The target is bS16, a protein of the small ribosomal subunit, here from the bacterial candidate phyla. Its sequence, which may cover only one domain, is: MVRIRLQRIGRKNSPSYRIVVMPQQKKRDGKFLEKLGNYDPTRKVYSLDKERYDYWISTGAQPSERVEKLASGQAQGYTLQDNI

The binder is a nanobody (VHH) that starts as: QVQLQESGGGLVQAGGSLRLSCAASEHLDDNYIMGWFRQAPGKEREFVAAINLSSGRTYYADSVKGRFTISRDNAKRTQYLQMSSLKPEDTAVYYCAAVRRYYSSGTGDYYQYWGQGTQVTVSS

Modelled complex:
Amino acid sequence: MVRIRLQRIGRKNSPSYRIVVMPQQKKRDGKFLEKLGNYDPTRKVYSLDKERYDYWISTGAQPSERVEKLASGQAQGYTLQDNI
Amino acid sequence: QVQLQESGGGLVQAGGSLRLSCAASEHLDDNYIMGWFRQAPGKEREFVAAINLSSGRTYYADSVKGRFTISRDNAKRTQYLQMSSLKPEDTAVYYCAAVRRYYSSGTGDYYQYWGQGTQVTVSS
């Protein structure tokens, strides 16, 4: 099973995340199949490669609730930005 | 609520062609993704093909690229999987599936609706 989830990369008081495709059974070691974007909850911005996201969804990958809200435009107050 | 019914499966010789159909019990709007999956005995179910109804984009597993084509009729109640250059390795039960884009189903597969499956057998 494959998941689409947030991978934390920011500091303790400045959280930042990658949006990544990962195997469900893999230990958390920073390794992922594909990076789809970034998510910055402090600035309320995100980036998402919608074509690659849609591909993985089409294969049956399970997105986390936060990722799905970002992808669907249902994350209130968040702005899509291609350069992050 | 959405019910999917596959048809068109059968026995075919290697190198042959088959067209599978998937009929939906109600109209699926452009927010849906429709897909085909297959499962051979003793193996996990695997992705075959999908079509995003809003963009018209199609997606294929590497094992079927160039041989299979997914399409949908203008009424948007039936989708098709045209299979060509069939191999014994394509032998499986084929399932039609659908999901409304950006719908969270909780745990499990992202695809929400599934048909009962149709058997495809490719003899050598």

The site centres on a helical stretch of the target from K50 to T59, the following loop from G60 to P63, and nearby E68. Numbering is sequential along each chain and follows no antibody scheme. All structures and effects of substitutions are computed predictions, not measurements.

In the starting model, the binder's framework residues F37 and F47 rest against target T59, with F47 also reaching S58. CDR2 lies along the helix, where binder R57 forms a salt bridge with target E51. CDR3 covers the loop and extends to target E68.

The first variant, Y59G in CDR2, is predicted to destabilize the complex severely. The binder's tyrosine lies across target D54, Y55 and S58, and without it the nanobody cannot be placed reliably. Glycine has no side chain, so it presumably leaves this face of the helix uncovered.

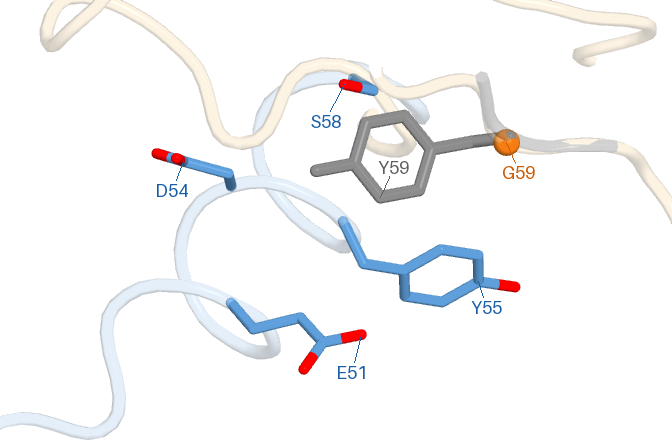
Y59G is overlaid on the earlier pose near target E51, D54, Y55 and S58, with the old side chain gray, the new residue orange and the target blue. These views use one predicted model apiece and draw its polar contacts as dashes; the discussion ignores those that don't recur across predictions.

A50S, also in CDR2, is expected to reduce affinity greatly. Binder A50 sits against target S58, whereas the serine variant has no well-defined binding position. The added hydroxyl may be hard to bury in so snug a contact.

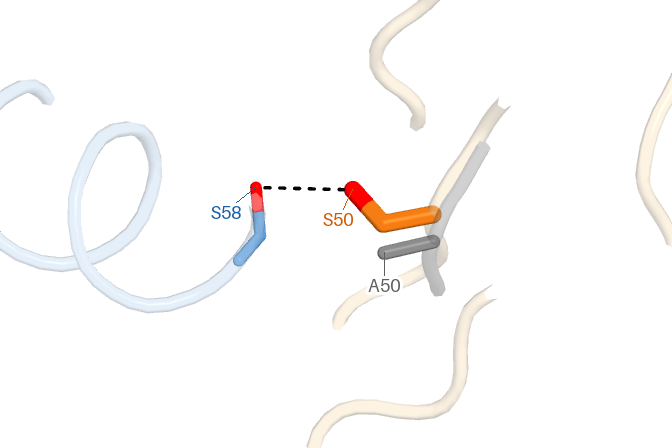
A50S is shown beside target S58.

A variant combining Y59R with Y111L in CDR3 is predicted to bind far more weakly. Binder Y59 covers the helix, while Y111 contacts target S58 and G60 and hydrogen-bonds to the S58 backbone. With both rings gone, no dependable arrangement emerges, and the loss cannot be assigned to either substitution alone.

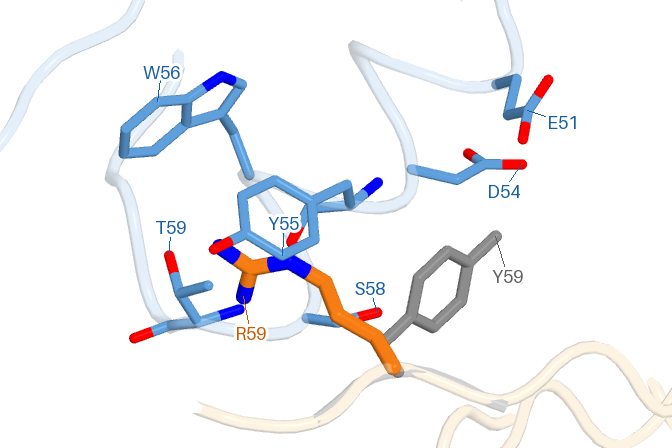
Y59R is overlaid on the earlier pose near target D54, Y55 and S58.

N52S in CDR2 leaves predicted affinity essentially unchanged and is not kept. The asparagine only grazes target D54 and the serine has no lasting contact, so little seems to be at stake.

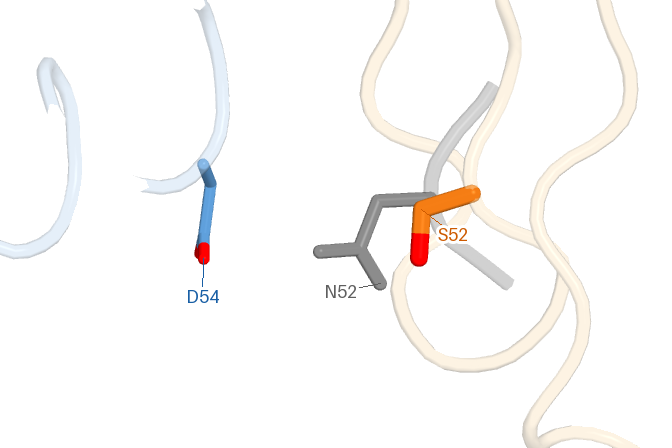
N52S is shown beside target D54.

Y102R in CDR3 is predicted to stabilize the complex and gives the best design so far. The tyrosine hydrogen-bonds to target K50 and leans on A71 and S72, while the arginine only brushes E68. Its neighbours adjust: binder Y103 settles against target E65 and E68, and binder S104 against Q62, although Y103 and Y110 lose hydrogen bonds to E68. A positive charge may suit this acidic patch, but no salt bridge appears, so the benefit could be indirect.

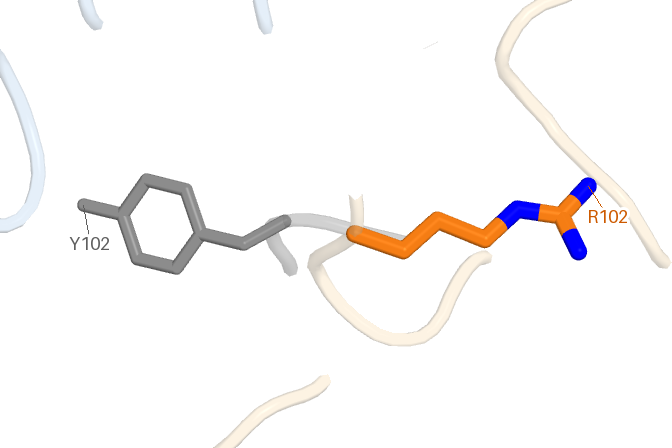
Y102R is shown with the old binder overlaid on the new pose and no target residue close enough to draw.

On this new background, Y111F is expected to reduce affinity sharply. Phenylalanine retains the ring but lacks the hydroxyl that bonds to the backbone of target S58, and the binder's placement becomes uncertain. Since only the hydroxyl differs, that hydrogen bond is probably an anchor.

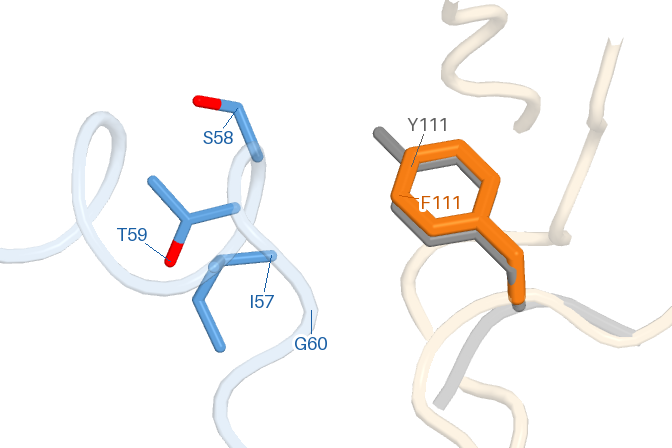
Y111F is overlaid on the earlier pose near target I57 to G60.

Together, S104E and S105P in CDR3 are predicted to destabilize the complex greatly. Binder S104 hydrogen-bonds to target Q62 and pairs backbone to backbone with P63, while S105 has no regular partner. The variant lacks a reliable docking. A bulkier charged residue or a rigid proline could each disturb this pairing, and their effects cannot be separated here.

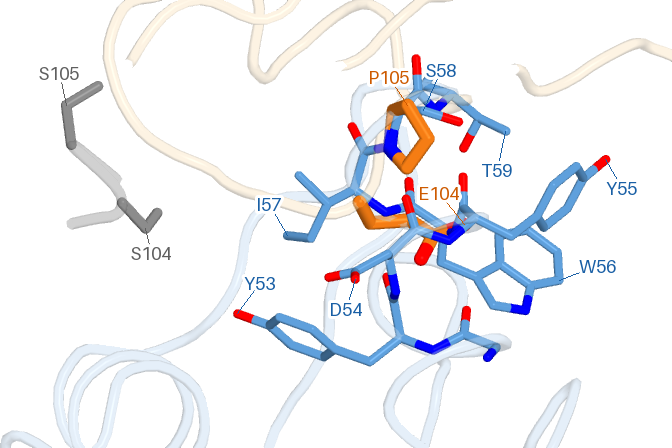
S104E and S105P are overlaid on the earlier pose, with target R52 to T59 drawn.

With Y59L, the nanobody is predicted to bind much more weakly. The contacts with target D54, Y55 and S58 give way to an ill-defined complex. Since leucine fares poorly as glycine does, the helix seems to need more than a hydrophobic group, perhaps tyrosine's flat ring or its hydroxyl.

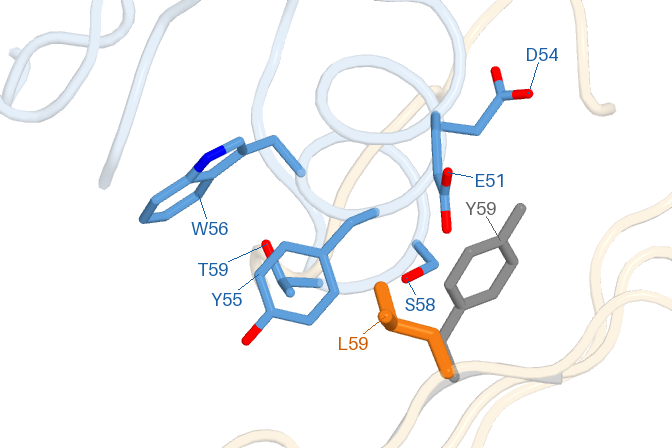
Y59L is overlaid on the earlier pose near target D54, Y55 and S58.

A large drop in affinity is expected from A50L. Where alanine fits against target S58, leucine yields no trustworthy fit. Serine and leucine differ in polarity but are both larger than alanine, which suggests that space is the constraint.

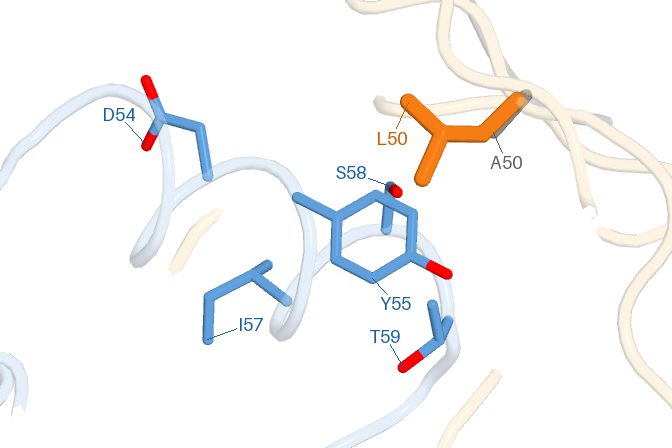
A50L is overlaid on the earlier pose near target I57, S58 and T59.

Y110W in CDR3 is predicted to destabilize the complex. Tryptophan lies against the same target residues as tyrosine, namely I57, G60, Q62 and P63, so the contacts do not explain the loss. The larger ring may simply fit less well.

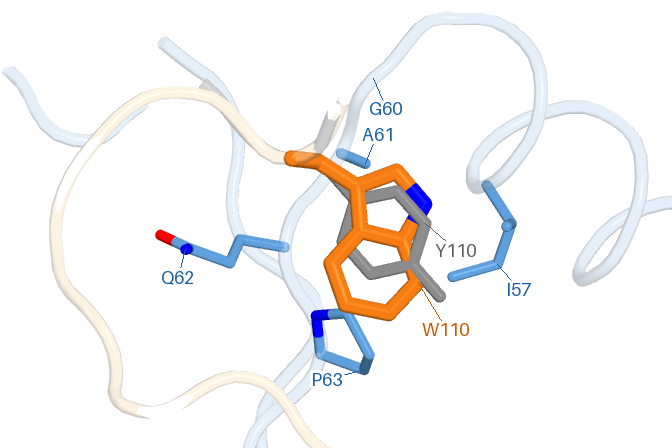
Y110W is shown with target I57, G60, Q62 and P63.

The Y110L variant is predicted to bind more weakly. Leucine still meets target I57 and G60 but no longer reaches Q62 or P63. Binder Y103 also comes away from target E65 and E68, and binder S104 loses its hydrogen bond to Q62, suggesting that the tyrosine helps organize CDR3.

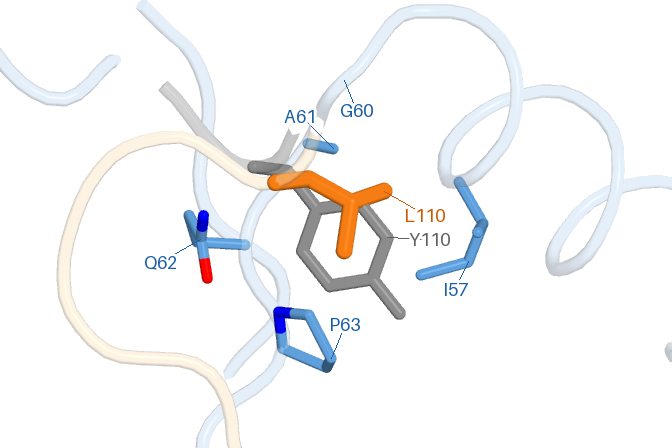
Y110L is shown with target I57, G60, Q62 and P63.

Y110K is expected to reduce affinity drastically. The tyrosine's spread across target I57 and the loop has no convincing counterpart in this variant. A flexible, charged chain is probably a poor cover for that uncharged surface.

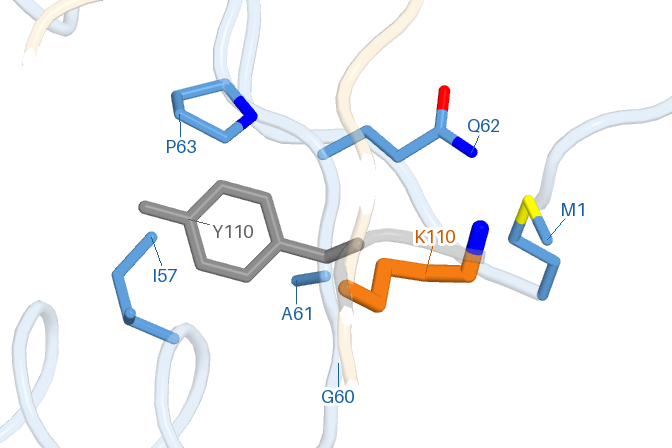
Y110K is shown with target M1, I57 and G60 to P63.

Y103K in CDR3 makes no appreciable difference to predicted binding and is not carried forward. The tyrosine rests on target E65 and E68, whereas lysine only skims E65, and binder S104 loses its packing on Q62 and its backbone bond to P63. Attraction to the nearby glutamates may offset these losses.

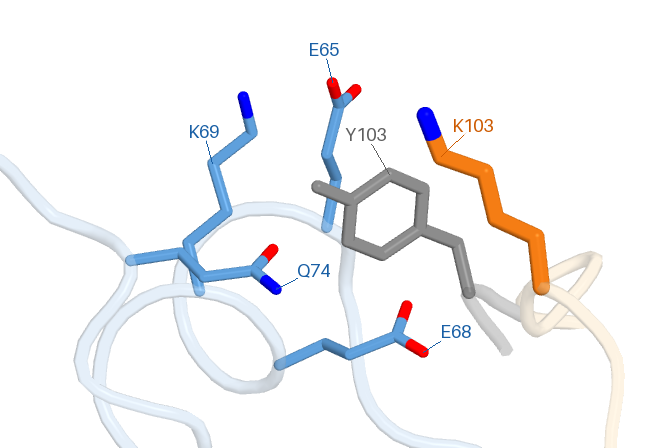
Y103K is shown with target E65, E68, K69 and Q74.

Y111E is predicted to destabilize the complex severely. Glutamate offers neither a ring to lay on target S58 and G60 nor a hydroxyl for the backbone bond, and the binding geometry is left unresolved. As with phenylalanine, the likely lesson is that this position needs tyrosine's hydrogen bond.

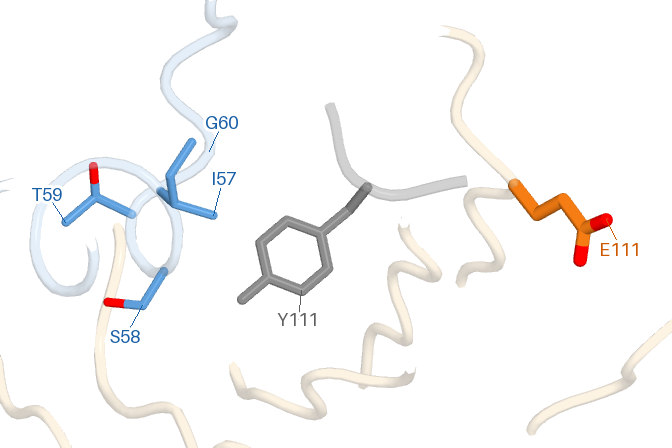
Y111E is overlaid on the earlier pose near target I57 to G60.

Far weaker binding is predicted for Y110V. The nanobody finds no settled position, perhaps because valine is too short to span target I57 and the loop. Tyrosine thus outperforms a larger ring, aliphatic side chains and a charged one.

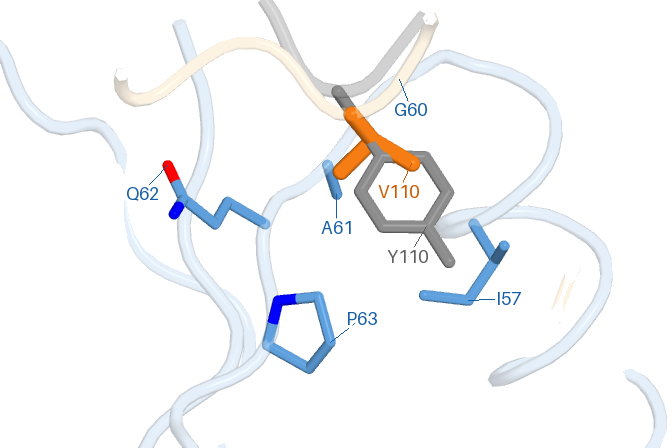
Y110V is shown with target I57, G60, Q62 and P63.

S55G in CDR2 is expected to enhance affinity, and it joins Y102R in the best design so far. Neither serine nor glycine keeps in touch with the target, so contacts do not account for the gain. Glycine allows unusual backbone angles and might ease the CDR2 turn.

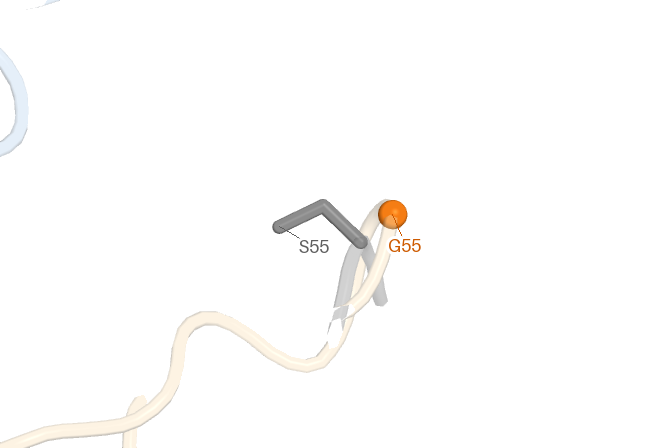
S55G is shown with no target residue close enough to draw.

Pairing I33Y in CDR1 with T107S in CDR3 is predicted to destabilize the complex greatly. The tyrosine presses on target I57 and S58, which isoleucine only grazes, while binder position 107 stays in marginal contact with Q62. However, binder F37, F47 and Y110 lose their packing on target T59, S58 and P63, respectively. The larger ring may wedge the surfaces apart, though neither substitution is tested alone.

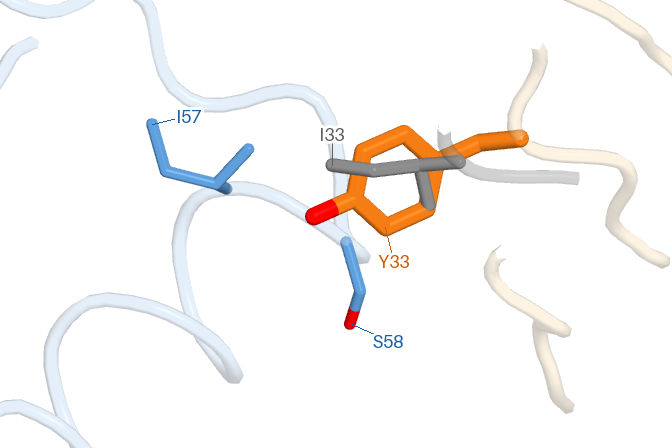
I33Y is shown with target I57 and S58.

V99I in CDR3 is expected to reduce affinity by a large margin. Neither side chain contacts the target consistently, but binder F47 loses its contact with target S58 as binder R57 gains packing on E51. The extra carbon may disturb how the framework sits.

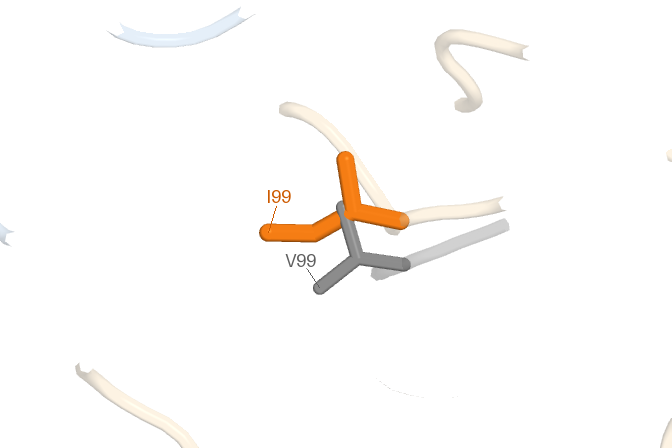
V99I is shown with no target residue close enough to draw.

When V99I is combined with S105G, the nanobody is predicted to bind more tightly than the best design so far, and both are kept. The binder shifts: I99 now meets target I57, R102 lies against E68, and D109 packs and hydrogen-bonds with Y53. In exchange, binder Y59 leaves target D54, and Y110 leaves I57 and G60. Binder position 105 has no persistent contact before or after, yet S105G reverses the outcome of V99I alone. Glycine may let CDR3 rearrange around the isoleucine, although its effect without V99I is unknown.

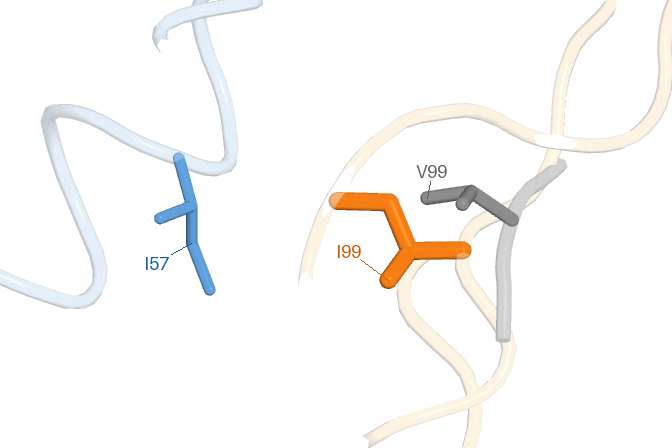
V99I is shown beside target I57.

The best design overall carries S55G, V99I, Y102R and S105G. It is predicted to bind far more tightly than the start, with moderate confidence in the modelled interface. Its sequence is: QVQLQESGGGLVQAGGSLRLSCAASEHLDDNYIMGWFRQAPGKEREFVAAINLSGGRTYYADSVKGRFTISRDNAKRTQYLQMSSLKPEDTAVYYCAAIRRRYSGGTGDYYQYWGQGTQVTVSS

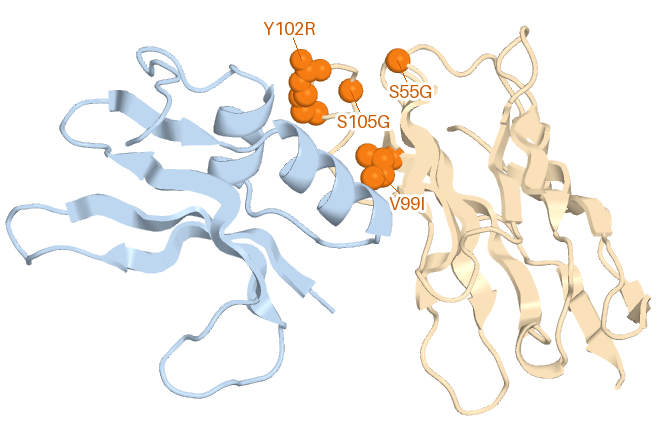
The final complex is shown with the target pale blue, the binder pale orange and the side chains that differ from the start as orange spheres.

The predictions favor a binder that closely covers target I57 to G60, using the rings of F37 and F47 and the aliphatic side chains of I33 and I99. They favor tyrosine at binder position 59 to lie along the helix, a small alanine at 50 against target S58, and tyrosine at 111 to bond to the S58 backbone. Tyrosine is also preferred at binder position 110, beside target Q62, although its alternatives were compared before the binder shifted.

Around this core, the predictions favor arginine at binder position 102 near target E68, glycine at 55, and isoleucine at 99 when accompanied by glycine at 105. Binder positions 52 and 103 tolerate the substitutions tried. What they disfavor is replacing the core tyrosines, enlarging A50, introducing V99I alone, or making the paired substitutions S104E with S105P and I33Y with T107S.